User: The target is a polymer-forming cytoskeletal protein from an Acidobacteriota bacterium.

Target sequence: METTAAIGPSILIKGTLIANEPLTIAGRVDGTVEIKGHALTLAAGGRLTARVTAETIIIDGQVNGSLTADVRIVVRATATIEGDLLAPAISVAEGATLNGKIETMAERASLFPVAVFDAASSAA

Starting nanobody, numbered sequentially along the chain: QVQLQESGGGLVQPGGSLRLSCAASGTDVRDDSMGWYRQAPGKERELVASIFSDGGTKYAESVEGRFTISRDNVKNTLYLQMNSLKPEDTAMYYCRDYWSDSWGQGTQVTVSS

Folding the sequences together gives this model.
Amino acid sequence: METTAAIGPSILIKGTLIANEPLTIAGRVDGTVEIKGHALTLAAGGRLTARVTAETIIIDGQVNGSLTADVRIVVRATATIEGDLLAPAISVAEGATLNGKIETMAERASLFPVAVFDAASSAA
Amino acid sequence: QVQLQESGGGLVQPGGSLRLSCAASGTDVRDDSMGWYRQAPGKERELVASIFSDGGTKYAESVEGRFTISRDNVKNTLYLQMNSLKPEDTAMYYCRDYWSDSWGQGTQVTVSS
Repeated sequence: METTAAIGPSILIKGTLIANEPLTIAGRVDGTVEIKGHALTLAAGGRLTARVTAETIIIDGQVNGSLTADVRIVVRATATIEGDLLAPAISVAEGATLNGKIETMAERASLFPVAVFDAASSAA
Repeated sequence: QVQLQESGGGLVQPGGSLRLSCAASGTDVRDDSMGWYRQAPGKERELVASIFSDGGTKYAESVEGRFTISRDNVKNTLYLQMNSLKPEDTAMYYCRDYWSDSWGQGTQVTVSS
């Protein structure tokens, strides 16, 4: 019975990886990764050279590219990241190497309908 | 192993254009994610542009709209078209293949009036 999706350390993928479930990558992916509505975890031995989108992105391994998360990006102590990070919340552990642009943003527009949060009444 | 050789650098006036080339040998890099980096005197090396294996591209904010990364699969060559060049674009430019972690030796771009 297989209840957890994982890309094992010996697996090498060039292309587009799309999933609608939590995914752990311990191998190498070069291209695009889209995890719809779930978390992506890059294990310490894993490598991503990719444009990555997910709800939450958790990095223990090596990244070259861009990370865009709907909720948060968590960069742990073993991570090495070169590229841009974009998320409402970003945490970076002591020990991580991060070289690139970090942008945090208000919650994505789909989470804050314009009619509810006009400039006069908005609260973060 | 992949070996990368940049060319096409030189001296150019502000507003001018250059196209950098990065010829690859040793292995086929046609489907590899690759990038261009630059290092100005006294500064750390920075990413300028990337092209991913799916063809997607990403640019540093400072060059977006002015630079275009591309490749020619027949020639096994990566390109950087640089338009509307500014003095702050002056740097040594390096080609990188992410898959093999290979770097070129660099080509100098100097933008001065």

All structures and binding effects here are computed, not measured.

Does changing the binder's Ser33 to Ala bring about stronger predicted binding?

Reply: No; predicted binding roughly matches the starting design, which remains the incumbent. This CDR1 residue loses its side-chain hydrogen bond to target Asp30, but keeps its backbone bond there and its packing against target Thr49. The hydroxyl appears dispensable.

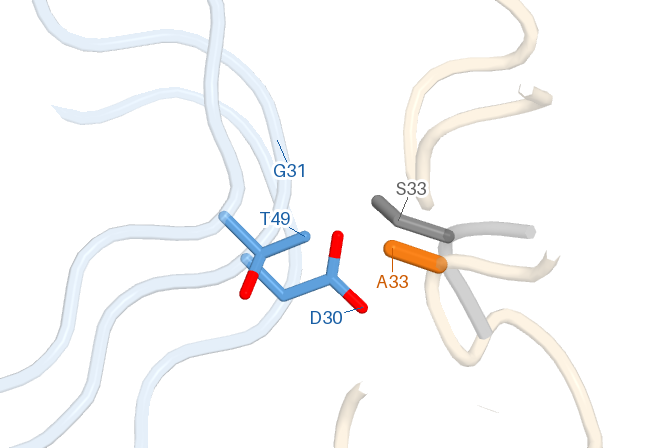
Ser33 to Ala near target Asp30 and Thr49, with the old side chain gray, the new one orange and target residues blue. Throughout, dashed lines are the polar contacts of just the one model drawn; only those that persist from model to model count as bonds in the text.

User: Are Ser33 to Asp, Phe52 to Tyr and Gly56 to Ala together expected to increase affinity?

Reply: No; a decrease is expected, and the mutant has no reliable placement. In the incumbent, CDR2's Phe52 rests on target Thr49, Ala50, Arg51 and Gly65, while Gly56 grazes Arg51. An aspartate at 33 might repel target Asp30, but the three edits cannot be separated.

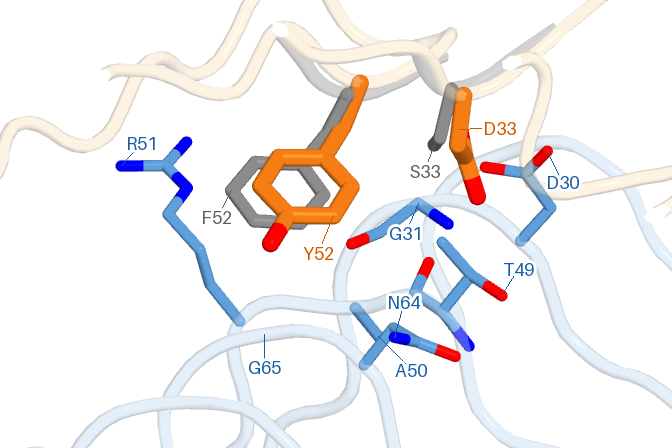
Phe52 to Tyr and Ser33 to Asp, with target Asp30, Thr49 and Arg51.

User: Say we combine Ser33 to Ala, Phe52 to Tyr and Lys58 to Phe. Gain, loss or no real change?

Reply: A large predicted gain, making this the incumbent. Tyr52 still packs on target Thr49 and Arg51, and adds hydrogen bonds to target Asn64 and the Gly65 backbone. Phe58, in CDR2, trades a salt bridge with target Asp84 for packing on Gly83 and Asp84. Binder Ser50 and Tyr98 also gain bonds to target Asn64, and binder Leu47 meets target Glu82. Ala33 alone was neutral, so the gain probably involves one or both new rings.

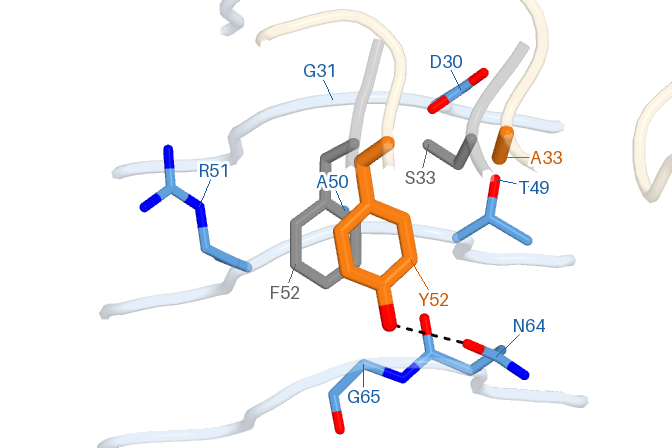
Phe52 to Tyr and Ser33 to Ala, with target Asp30, Asn64 and Gly65.

User: Do Ser50 to Tyr and Phe58 to Ile give stronger predicted binding than the incumbent's?

Reply: No, predicted binding weakens sharply, leaving the binding mode uncertain. A bulky tyrosine may not fit where CDR2's Ser50 bonds to target Asn64, and branched isoleucine may cover target Gly83 less well than a flat ring.

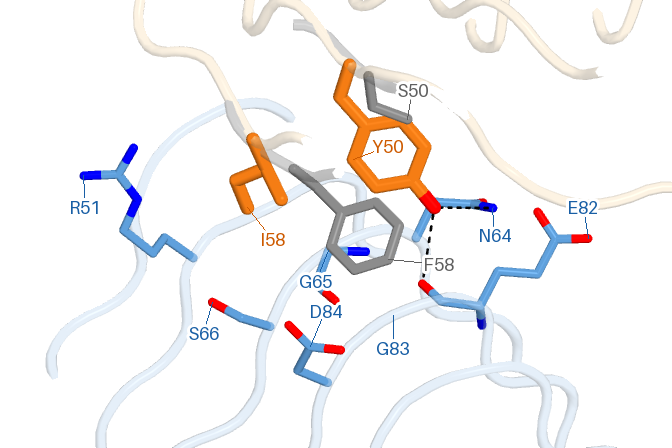
Ser50 to Tyr and Phe58 to Ile, with target Asn64, Gly83 and Asp84.

User: Should we expect higher affinity from Ala33 to Leu with Arg96 to Leu?

Reply: No; a large decrease is expected, with no dependable model of the complex. Leucine may crowd the spot where Ala33 meets target Asp30 and Thr49. Removing CDR3's Arg96 takes a positive charge away from target Arg47, but any relief does not rescue the pair.

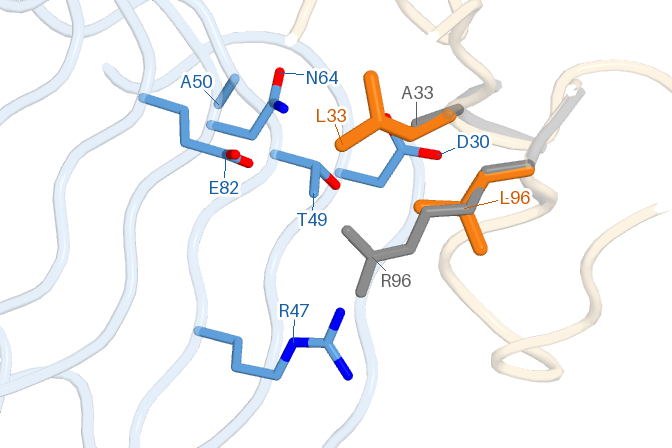
Ala33 to Leu and Arg96 to Leu, with target Asp30, Arg47 and Thr49.

User: Suppose we make Ala33 to Ile and Phe58 to Leu. Gain, loss or no real change?

Reply: A large predicted loss, without a trustworthy pose. Again, extra bulk beside target Asp30 could be responsible, as could losing the ring on target Gly83 and Asp84.

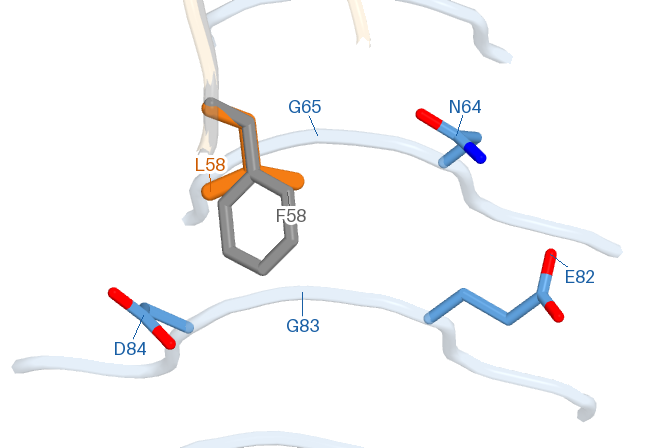
Phe58 to Leu, with target Gly83 and Asp84.

User: Do Tyr59 to Phe and Asp101 to Glu strengthen predicted binding?

Reply: Yes, stronger binding is predicted, and both edits join the incumbent. CDR2's Tyr59 had no consistent target contact, and Phe59 only brushes target Asp84. Glu101, in CDR3, keeps the salt bridge to target Arg47. Its longer side chain may reach more comfortably, but the contacts do not show which edit helps.

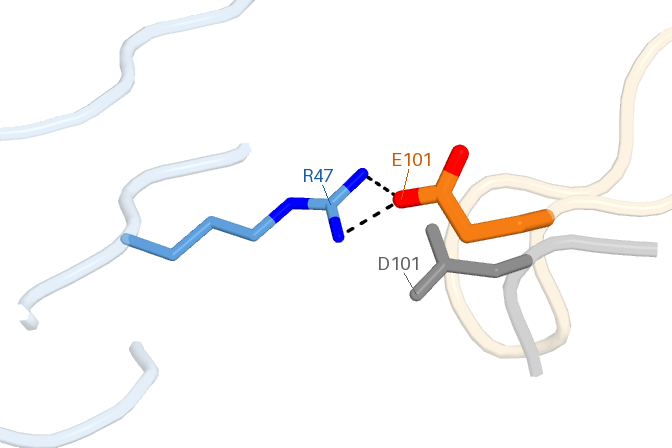
Asp101 to Glu, with target Arg47.

User: Is affinity expected to rise with Asp32 to Asn and Tyr98 to Asp?

Reply: No; a decrease is expected. In CDR1, residue 32's salt bridge to target Lys14 becomes a hydrogen bond. In CDR3, Asp98 gains a salt bridge to target Arg47 and bonds to Thr49 and Arg28, but gives up the tyrosine's contacts with Asn64. Binder Tyr52 also loses its bond to target Asn64, and binder Arg96 a salt bridge with target Glu82. The new polar contacts apparently do not repay these losses.

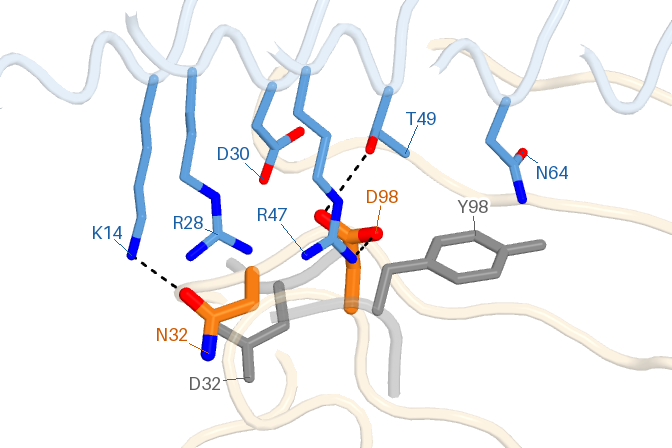
Tyr98 to Asp and Asp32 to Asn, with target Lys14, Arg47 and Asn64.

User: Say we introduce Asp54 to Gln and Tyr98 to His. Gain, loss or no real change?

Reply: A large predicted loss, and the binder's position is unresolved. CDR2's Asp54 bonds to target Thr32 and pairs with target Arg51, a salt bridge that neutral glutamine cannot make. Histidine may also be too short to replace Tyr98 at target Asn64.

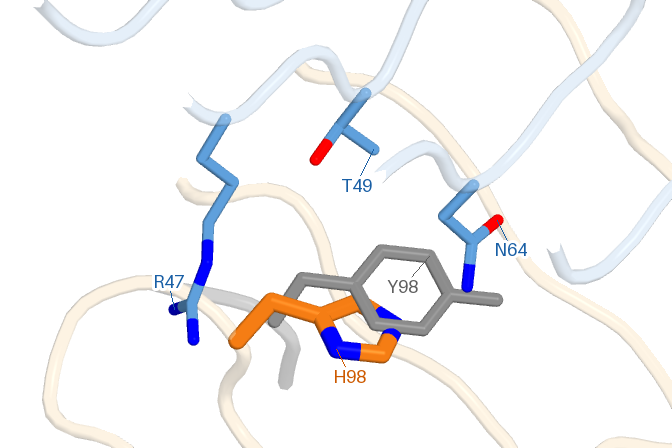
Tyr98 to His, with target Thr49 and Asn64.

User: Do Ala33 to Phe and Trp99 to Tyr tighten predicted binding?

Reply: No, predicted binding is much weaker, with no convincing pose. Phenylalanine puts still more bulk beside target Asp30. CDR3's Trp99 lies against target Leu12 and Arg28, but tyrosine's effect there cannot be isolated.

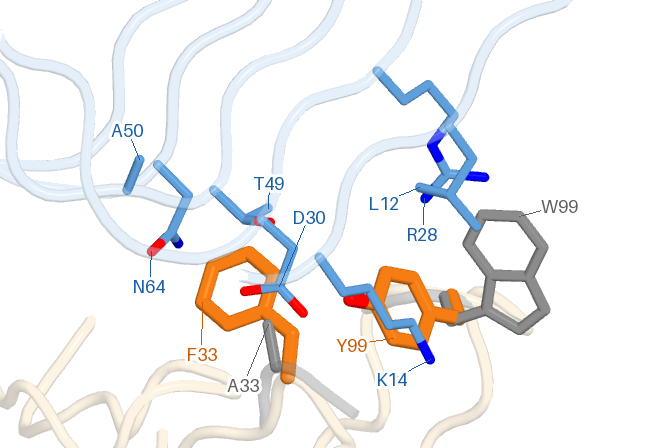
Trp99 to Tyr and Ala33 to Phe, with target Leu12, Arg28 and Asp30.

User: Are Asp32 to Gln and Asp54 to His expected to increase affinity?

Reply: No; a large decrease is expected, and no clear binding mode emerges. The edits remove the negative partners of target Lys14 and Arg51 at once, which plausibly explains the drop.

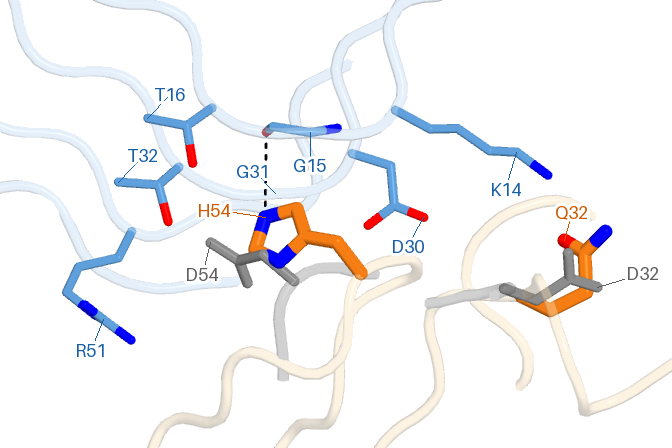
Asp54 to His and Asp32 to Gln, with target Lys14, Thr32 and Arg51.

User: Say we make only Phe58 to Tyr. Gain, loss or no real change?

Reply: A predicted loss. The ring still packs on target Gly83 and Asp84 and even adds a hydrogen bond to Asp84, while binder Glu61 loses its packing on target Lys101. Shedding water from the hydroxyl and carboxylate may cost more than their bond returns, though the contacts do not settle this.

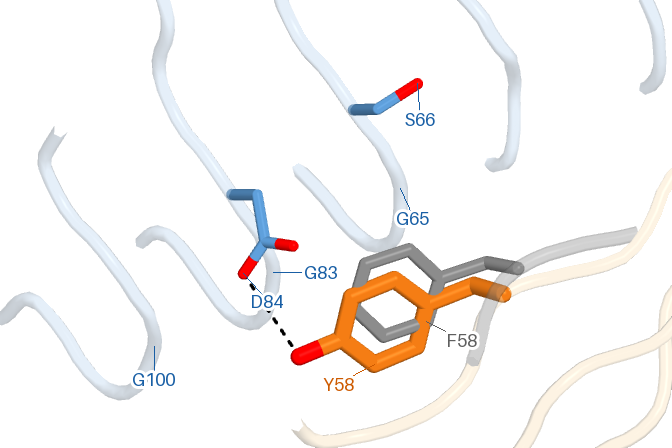
Phe58 to Tyr, with target Gly83 and Asp84.

User: Does the binder's Arg30 to Ser bring about stronger predicted binding?

Reply: Yes, stronger binding is predicted, so Ser30 is kept. Neither side chain at this CDR1 position holds a lasting target contact. Binder Ser53 exchanges a bond to the target Gly15 backbone for one to target Asp30. The benefit looks indirect, perhaps through loop shape or reduced positive charge.

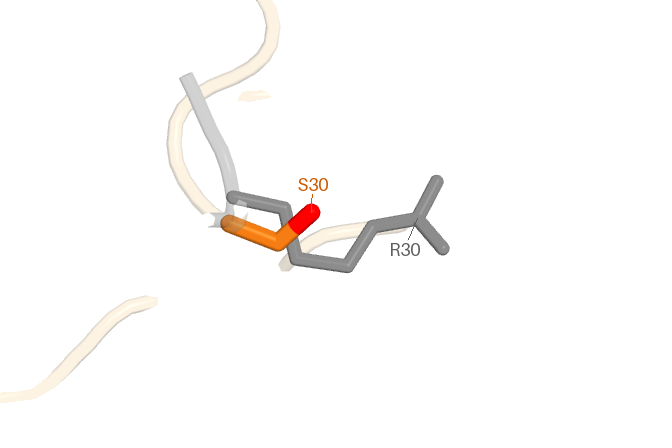
Arg30 to Ser in the binder, with no target residue close enough to draw.

User: Are Ala33 to Val and Asp54 to Asn expected to raise affinity?

Reply: No; a large decrease is expected, with no reliable placement. Even valine may be too big beside target Asp30, and asparagine keeps Asp54's shape but lacks the charge that pairs with target Arg51.

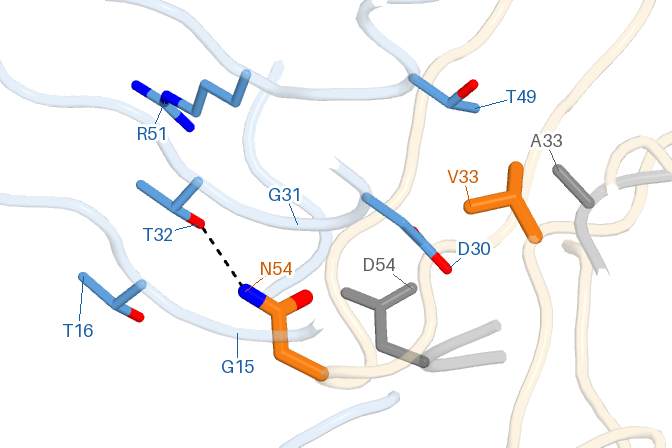
Asp54 to Asn and Ala33 to Val, with target Asp30 and Arg51.

User: Suppose we combine Tyr52 to Lys, Arg96 to Asn and Trp99 to Tyr. Gain, loss or no real change?

Reply: A large predicted loss, leaving the complex poorly defined. Lysine replaces a ring that packs on target Thr49, Ala50 and Arg51 and bonds to Asn64, and it might repel Arg51. Asn96 cannot keep the salt bridge to target Glu82, and Tyr99 offers a smaller ring to target Leu12. Any of these could contribute.

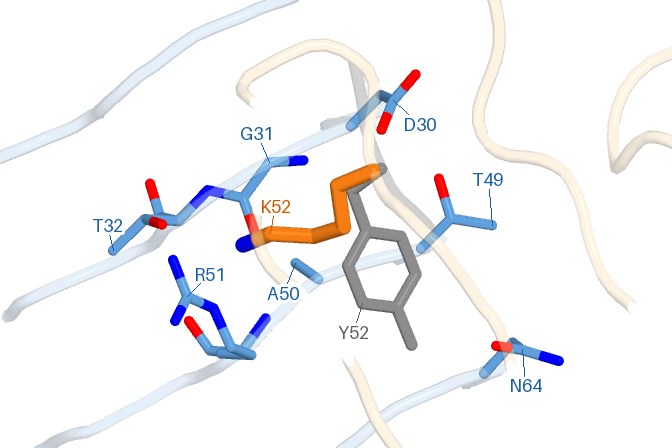
Tyr52 to Lys, with target Thr49, Arg51 and Asn64.

User: Do Thr57 to Asp and Trp99 to Ile give stronger predicted binding?

Reply: Yes, stronger binding is predicted, and this becomes the incumbent. Ile99 keeps packing on target Leu12, swaps packing on Arg28 for a backbone hydrogen bond, and adds contact with target Asp30. CDR2's Asp57, like the threonine, only grazes target Arg51, though its charge may suit that neighbor. Neither edit can take sole credit. The gain comes despite binder Glu61 losing its salt bridge to target Lys101 and Phe58 losing contact with target Gly65.

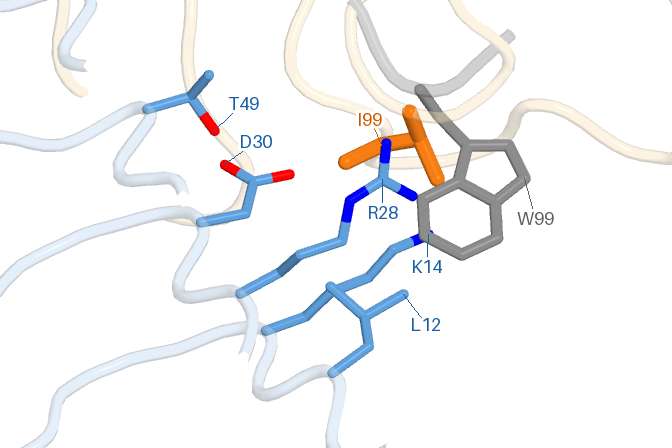
Trp99 to Ile, with target Leu12, Arg28 and Asp30.

User: Is higher affinity expected from Ala33 to Asn, Ser53 to Tyr and Glu101 to Asp?

Reply: No; a large decrease is expected, without a credible pose. Ala33 and CDR2's Ser53 both bond through their backbones to target Asp30, so larger side chains may crowd that approach. Asp101 paired with target Arg47 in earlier designs, making it a less likely cause.

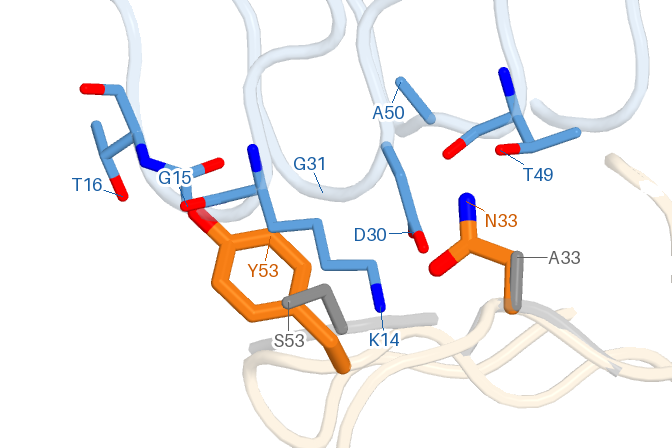
Ser53 to Tyr and Ala33 to Asn, with target Lys14, Asp30 and Thr49.

User: Which design is best overall, and what does this target want from a binder?

Reply: The best carries Arg30 to Ser, Ser33 to Ala, Phe52 to Tyr, Thr57 to Asp, Lys58 to Phe, Tyr59 to Phe, Trp99 to Ile and Asp101 to Glu. It is predicted to bind far better than the start, with a confidently modelled interface.

Final sequence: QVQLQESGGGLVQPGGSLRLSCAASGTDVSDDAMGWYRQAPGKERELVASIYSDGGDFFAESVEGRFTISRDNVKNTLYLQMNSLKPEDTAMYYCRDYISESWGQGTQVTVSS

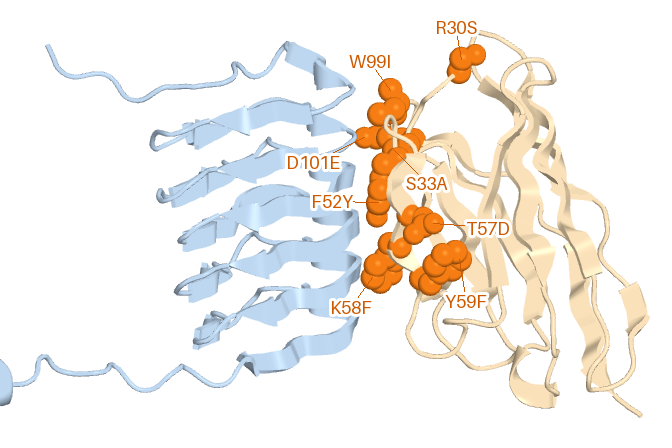
The whole final complex, with the target pale blue, the binder pale orange and side chains that differ from the start as orange spheres.

The predictions favor acidic binder residues at 32, 54 and 101, facing target Lys14, Arg51 and Arg47. They favor small side chains at 33 and probably 53, whose backbones bond to target Asp30. Binder Tyr37, Ser50, Tyr52 and Tyr98 supply hydrogen bonds around target Asn64, with the last two also packing on Thr49. Binder Tyr37 and Leu47 cover target Glu82, Phe58 suits target Gly83 and Asp84, and Ile99 offers a hydrophobic partner to target Leu12.

They disfavor a hydroxyl on the ring at 58, and all the tested combinations that enlarge 33 beyond serine, neutralize 32 or 54, or replace Tyr52, Phe58 or Tyr98. Those combinations leave individual blame uncertain. An extra hydrogen bond or salt bridge is not enough to ensure better predicted binding.